# A minibinder for a PaaI family thioesterase

The target is a PaaI family thioesterase from Sphingomonadales. The site examined here combines strands and loops near its N-terminus with a neighbouring helix and the loop that follows it.

Target sequence: MDRVRTYGHGGALGISYVDHGPDWCMLSLPYDDRLVAGRDGVLASGPIVSLMDMATSLSLWVKLGRFRPQATLDLRIDYLRPARPGAAIVGRGECYGITRSVGFTRGIAHDGDPGDPVAHVSATFMFTDAG

Starting binder, 94 residues: SRVPPLALPDGDNAMVMISFGPHLEFFEIEGASSPLEVLEDLREILRRYFGVDVRIDREALERNPRKVELEAVDRRTGERMPVTVAFLNAFLNR

The predicted pose of the binder on its target:
């Protein structure tokens, strides 16, 4: 299998694929009692950050049409409200710009209705290869 | 058994994501000439490194070559599980 390379995984959090397009993708973070912050049944922010970093990264790769090594320059999340207790979170990332060395992405996280998001995300990535 | 590939979009390699059980894995496959060839390679990878036997379903590939829904069996437990294979760049123009 010398012709096959691997680029990571979502195993610790159980993140799964939902769908993708030419410049966007959707991933799902399942509800898990171990990921709850406090006692109200609301998912912790850390797993949501991981979901959105992966979703925006993947949106950049699908836009590029190839995998490039990259590092997160900035990832900002504006939390609008807590997710509903027990709900899985869908993250949709989208790439809206690419320069020679930087990819620009944005996204939302929602708990079932993309018109009523839990969070808005903005992320930028630096390509770490020579291009 | 490998033949130089058909032309692929940018980069000449197939970009593939596989989602199964708790796993979300990303593969780049050099020199692939068809989606079926990619599925055959991924079947071997899943068997060898994840202990999962994937059943290739040609009709599933024909229905939606962008997002192929397959079934697999965990070799150790016998447990059935769904597998989604997404072709992220190759074979996307229809």
């Amino acid at each position: 299998m010398d012709r096959v390379r691997t680029y990571g995984h979502g195993g610790a959090l159980g993140i799964s694929y939902v769908d993708h397009g030419p410049d966007w993708c959707m991933l799902s973070l399942p509800y898990d009692d171990r990921l709850v912050a406090g006692r109200d049944g609301v998912l912790a922010s850390g797993p949501i950050v991981s979901l959105m970093d992966m979703a925006t990264s993947l949106s950049l790769w699908v836009k590029l049409g190839r995998f490039r090594p990259q590092a997160t320059l900035d990832l900002r999340i504006d939390y609008l409200r807590p997710a509903r207790p027990g709900a899985a979170i869908v993250g949709r990332g989208e790439c809206y710009g690419i320069t020679r060395s930087v990819g620009f992405t944005r996204g939302i996280a929602h708990d079932g209705d993309p018109g009523d998001p839990v969070a808005h995300v903005s992320a930028t990535f630096m390509f770490t290869d020579a291009g | 058994s490998r033949v130089p590939p058909l032309a692929l979009p940018d980069g000449d390699n197939a970009m593939v994501m596989i989602s199964f059980g708790p796993h979300l894995e990303f593969f780049e496959i050099e020199g692939a000439s068809s989606p079926l060839e990619v599925l055959e390679d991924l079947r071997e990878i899943l068997r060898r490194y994840f202990g999962v036997d994937v059943r290739i379903d040609r009709e599933a590939l024909e229905r939606n070559p962008r997002k192929v829904e397959l079934e697999a069996v965990d070799r150790r437990t016998g447990e059935r599980m769904p597998v989604t294979v997404a072709f992220l760049n190759a074979f996307l123009n229809r």

At the start, the binder's second strand pairs with the target backbone between R3 and G10, while other binder residues lie against target Y17, H20 and the stretch from W61 to F67. Every structure and outcome here comes from a predictive model, and none has been tested experimentally. Changes are always made in the binder, and each design is compared with the baseline, the best design up to that point.

1. E28→W/A32→W/K67→V leaves the binder about as likely to bind, by the model. Position 28 gives up backbone pairing and a salt bridge with target R5, and a hydrogen bond to target Y7, while the tryptophan lies against target R66 and F67. Binder V67 still touches target Y17, and binder W32 finds no stable partner. New packing may offset the lost polar contacts. The baseline stays.

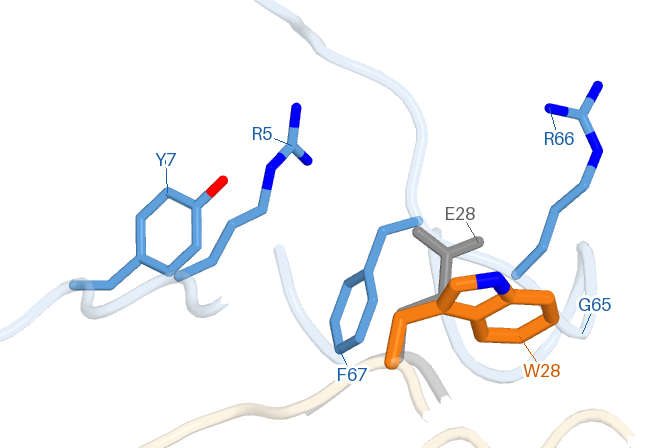
E28→W near target R5, Y7, R66 and F67, with the old side chain gray, the new one orange and target residues blue. Throughout, dashed lines are the polar contacts of just the one model drawn; the text goes by what most predictions agree on, which may be fewer bonds.

2. With F27→Y/I45→V/L88→F, the model finds binding more likely. Binder F88, in a loop, exchanges leucine's contact with target H20 for W61 and F67 and keeps V62, plausibly a good fit of a ring to a hydrophobic patch. Positions 27 and 45 keep their partners, and binder F26 gains backbone pairing with target G8. All three changes enter the baseline.

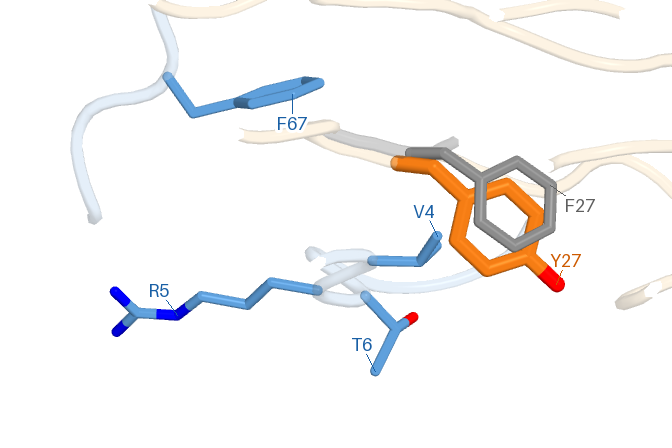
F27→Y beside target V4, R5 and T6.

3. Y27→F, a reversal on the second strand, makes the binder much less likely to bind, by the model. Either ring rests on target V4 and T6, but binder F26 loses its backbone bond to target G8. The hydroxyl therefore matters, perhaps by helping to seat the strand, although it has no evident hydrogen-bond partner on the target.

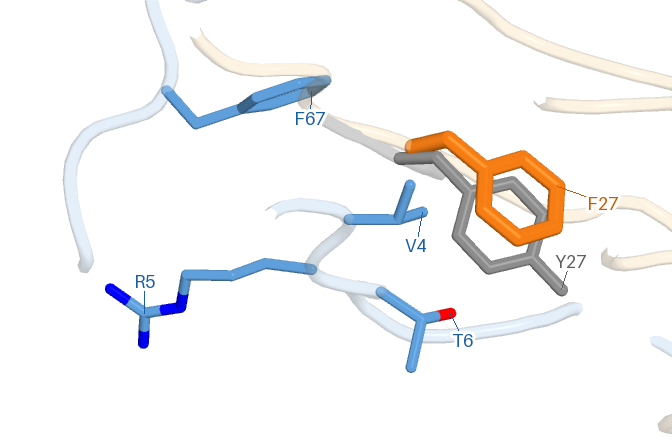
Y27→F beside target V4, R5 and T6.

4. V45→G/A86→S/F87→L is predicted to be far less likely to bind. Glycine removes the first helix's valine contact with target M1 and V4, and position 87 loses its backbone hydrogen bond to target H20. The pose shifts, and binder S19 leaves target Y17, though binder S86 still touches it. No single change can be blamed.

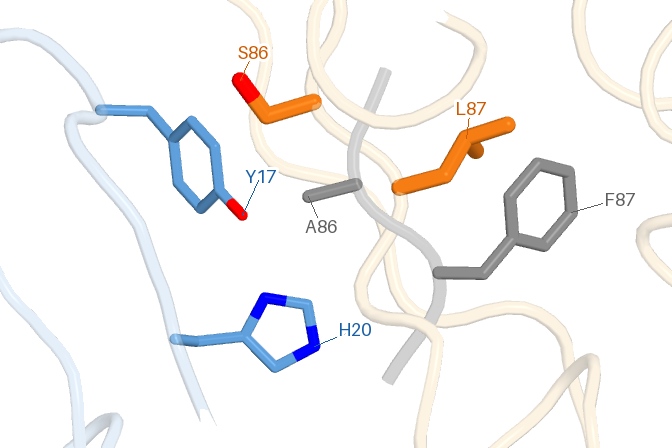
A86→S and F87→L near target Y17 and H20.

5. M15→P/A90→S is more likely to bind, by the model. Proline, in the first strand, keeps the contact with target F67. Serine, in the third helix, hydrogen-bonds to the backbone of target G65, where alanine had no lasting contact, and binder F88 extends to target G65 and R66. A better fit against this loop may explain the gain, and both changes are carried forward.

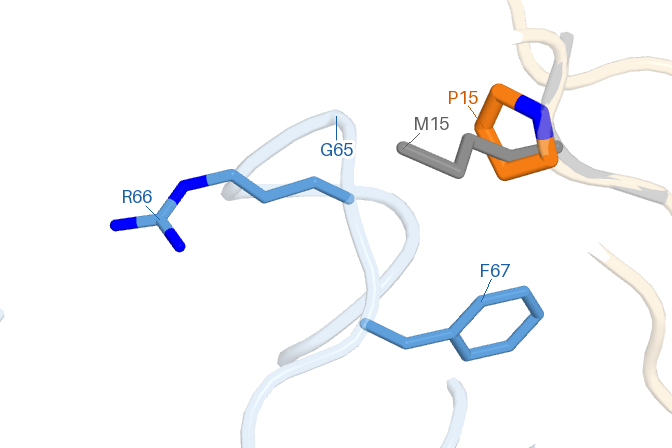
M15→P near target G65, R66 and F67.

6. S19→N lowers the modelled likelihood of binding. Asparagine preserves the first strand's hydrogen bond to the backbone of target Y17 and also touches target S16, but binder S90 loses its bond to target G65. The smaller serine may fit more easily, though the local contacts show no clear defect.

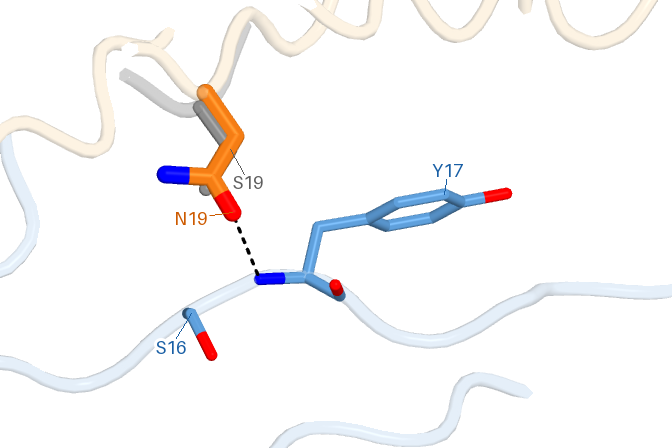
S19→N beside target S16 and Y17.

7. V16→A/F88→E gives a design that the model considers much less likely to bind. Glutamate retains target W61 and G65 but loses V62, R66 and F67, while position 16 only grazes the target in either form. Replacing a ring with a charge on a hydrophobic surface is the likelier cause.

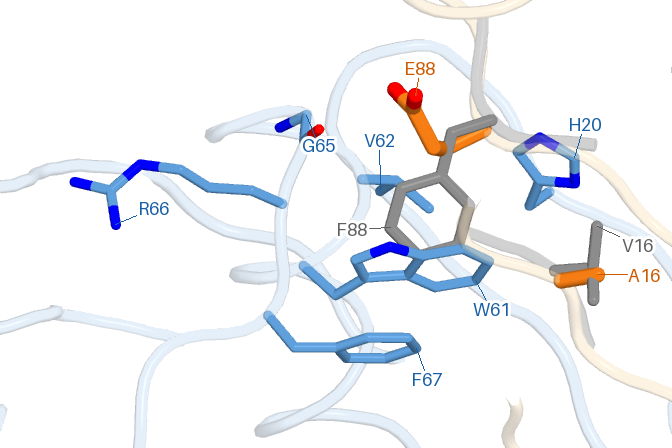
F88→E and V16→A near target W61, V62 and F67.

8. After L6→F/R66→D/F87→M, binding is predicted to be less likely. The binder's loop arginine formed a salt bridge with target D19 and a hydrogen bond to the backbone of target H20. Aspartate does neither and brings a like charge toward D19, although binder K67 takes over the salt bridge. Position 87 also loses its bond to target H20, and position 6 stays clear of the interface.

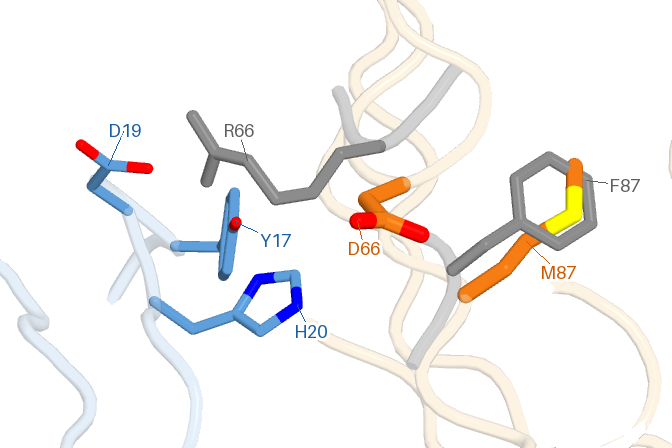
R66→D and F87→M near target D19 and H20.

9. Y27→F/A32→S/F88→Y is far less likely to bind, by the model. Binder Y88 keeps most of phenylalanine's contacts, and binder S32 only brushes target R3. As in design 3, phenylalanine at 27 comes with lost pairing to target G8. That change could account for the result, leaving tyrosine at 88 unresolved.

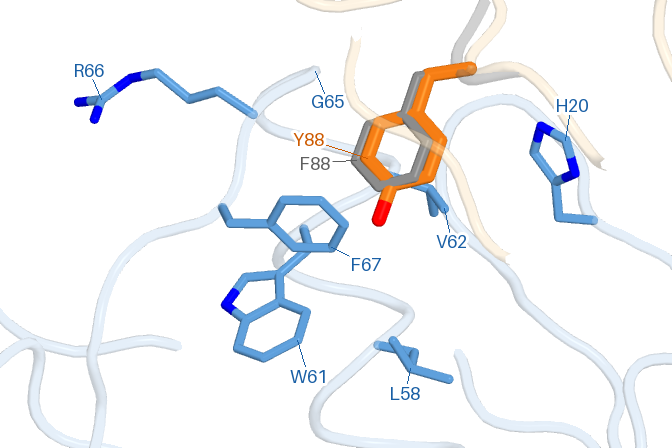
F88→Y near target W61, V62, G65 and F67.

10. P15→V/E25→L/F26→S sharply reduces the predicted likelihood of binding. Binder F26 reached from the paired strand to target M54, L58 and W61 on the helix. Serine hydrogen-bonds to target H9 but cannot span that distance, and pairing with target G8 and G10 disappears. Binder V15 still contacts target F67 and position 25 remains peripheral, so the missing ring is the main suspect.

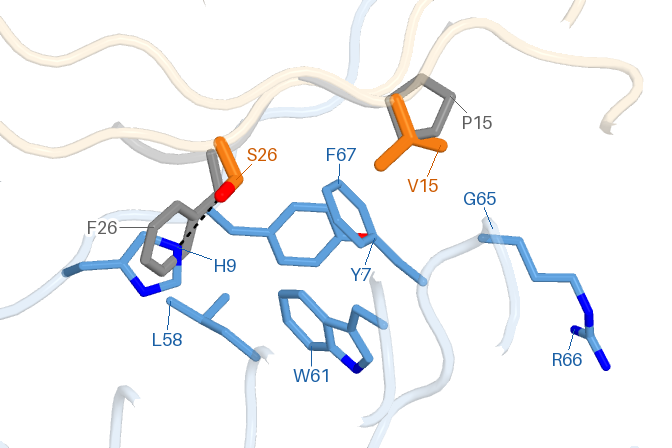
F26→S and P15→V near target Y7, H9, L58, W61 and F67.

11. Y27→W/D41→E/K67→W makes binding less likely, by the model. Binder W27 still covers target V4 and T6, and binder E41 keeps the salt bridge to target R3. Binder W67 stays on target Y17 but hydrogen-bonds to target D19 instead of V18. Binder I29 loses target R3, so added bulk may disturb the fit, though the cause is uncertain.

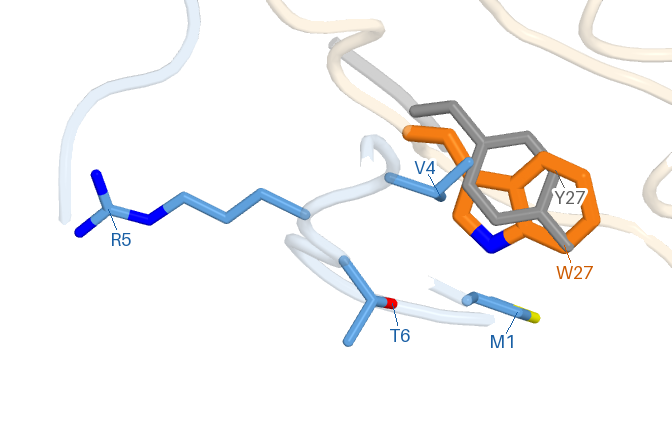
Y27→W beside target M1, V4 and T6.

12. The model rates L24→D/I29→P as much less likely to bind. It can no longer place the binder reliably. Binder L24 paired with target G10 and lay against target I15 and L27, while binder I29 rested on target R3 and V4. A charge among hydrophobic neighbours and a proline within the pairing strand could each be disruptive.

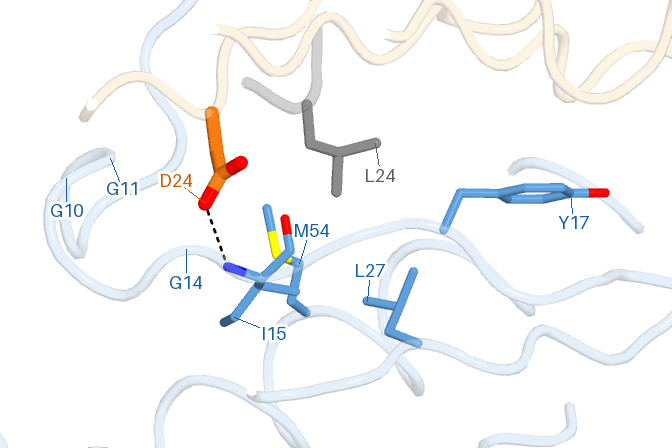
L24→D near target G10, I15 and L27.

13. With V16→P/Y27→V, the binder is far less likely to bind, by the model. Binder V27 reaches target T6 but not V4, and binder P16 has no persistent contact. The pose moves, and pairing with target G8 and G10 is lost. Valine may be too small, and proline may distort the first strand.

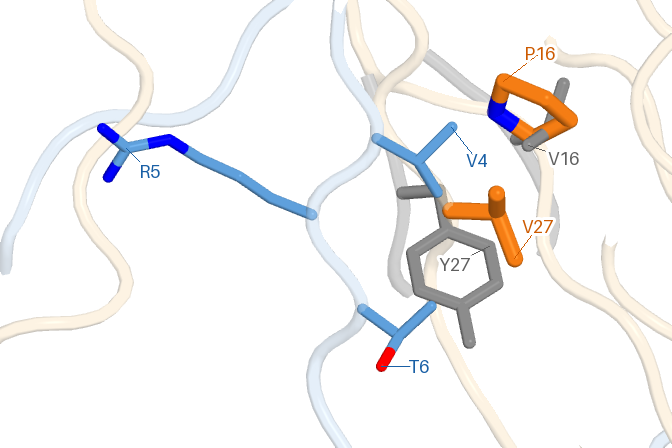
Y27→V and V16→P, with target V4, R5 and T6.

14. A72→G raises the modelled likelihood of binding. Neither residue at this third-strand position holds a contact with the target. Elsewhere, binder E28, D41 and N89 gain target F67, V4 and P22 respectively, while contacts with target Y7 diminish. The effect is presumably indirect, and the contacts do not explain it. This design becomes the baseline.

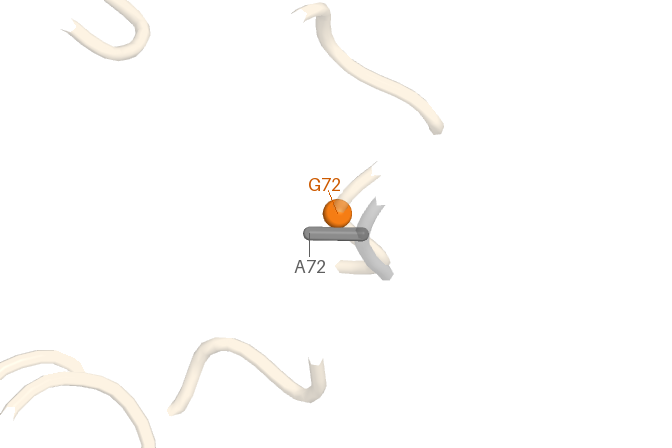
A72→G, with no target residue close enough to be drawn.

15. V3→I/A32→L/A86→V is less likely to bind, by the model. Binder I3 and L32 lose what were only glancing contacts. Binder V86, on the fourth strand, touches target H20 as well as Y17, while binder M17 loses target H20 and binder R66 loses its salt bridge to target D19. The branched side chain may crowd its neighbours.

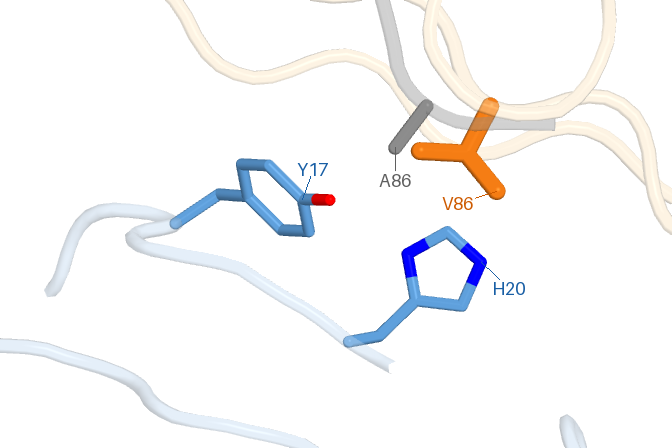
A86→V beside target Y17 and H20.

16. For L24→P/Y27→F, predicted binding is much less likely. Proline, which has no backbone NH to donate, loses the pairing with target G10 and the contact with I15, touching target M54 instead. Pairing with target G8 also goes. Since Y27→F is costly alone, the proline's share is unknown.

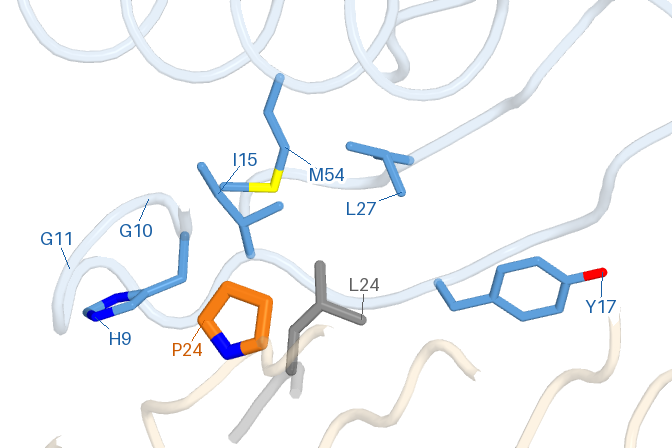
L24→P near target G10, I15 and M54.

17. D10→W leaves the binder less likely to bind, by the model. This loop position has no stable target contact before or after. Contacts with target Y7 return, while binder M17 loses target H20 and binder F88 loses target G65 and R66. How the change acts at a distance is unclear.

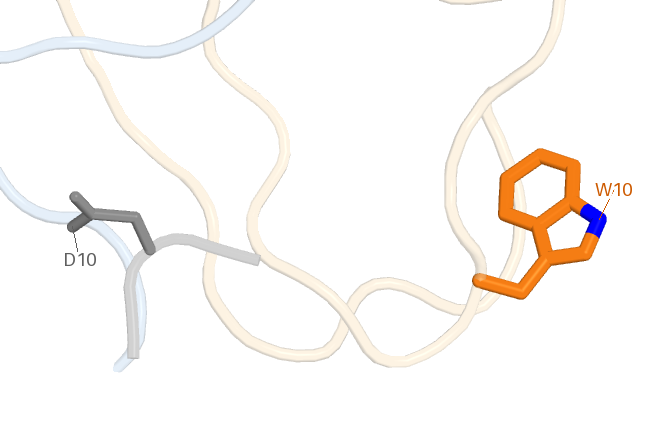
D10→W, with the old binder laid onto the new pose and no target residue close enough to be drawn.

18. M17→L/E25→D/A86→N makes binding far less likely, by the model. No dependable pose emerges. Binder M17 had bridged target Y17, H20 and L58, binder A86 had rested on target Y17, and binder E25 was marginal. Branched leucine may lack methionine's reach, and asparagine may be too large or polar, but their effects cannot be separated.

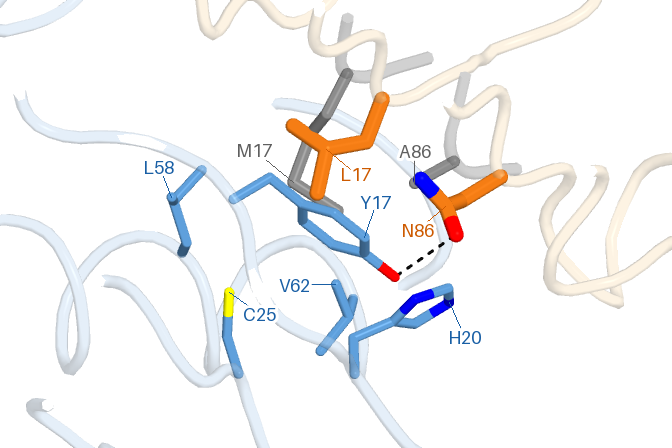
M17→L and A86→N near target Y17, H20 and L58.

19. I29→Y is predicted to be much less likely to bind. Tyrosine lies on target M1 and R3, where isoleucine lay on R3 and V4. The pose shifts: binder E28 now pairs with target V4, and binder E30 with target D2. The larger ring apparently pushes the strand out of register, and binder L24 loses its packing against target G10 and I15.

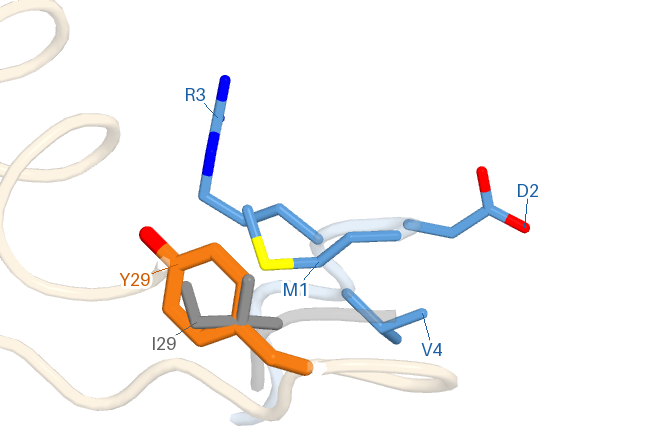
I29→Y beside target M1, D2, R3 and V4.

Design 14 is the best overall, carrying M15→P/F27→Y/I45→V/A72→G/L88→F/A90→S. By the model, it is far more likely to bind than the starting binder, and its interface is predicted with confidence.

Final sequence: SRVPPLALPDGDNAPVMISFGPHLEFYEIEGASSPLEVLEDLREVLRRYFGVDVRIDREALERNPRKVELEGVDRRTGERMPVTVAFFNSFLNR

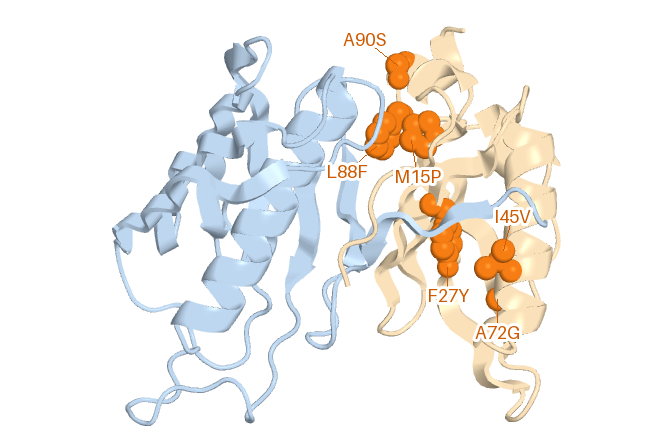
The final complex, with the target pale blue, the binder pale orange and side chains that differ from the start as orange spheres.

The predictions favor a binder strand, positions 24 to 30, paired in register with the target's N-terminal segment. Single changes give the clearest support to tyrosine over phenylalanine at 27 and isoleucine over tyrosine at 29. Combined changes suggest leucine at 24, beside target I15, and aromatic rings at 26 and 88 to cover the hydrophobic surface around target L58, W61, V62 and F67.

Around target Y17, the model favors flexible methionine at binder position 17 and small side chains at 19 and 86. The best design also places complementary charges at the edges, with binder R66 facing target D19 and binder E37 and D41 facing target R3. Away from the interface, glycine at 72 and aspartate at 10 are preferred for reasons that remain unclear. The predictions argue against proline in the pairing strand, charged or small polar residues at the hydrophobic anchors, and extra bulk that displaces the backbone pairing.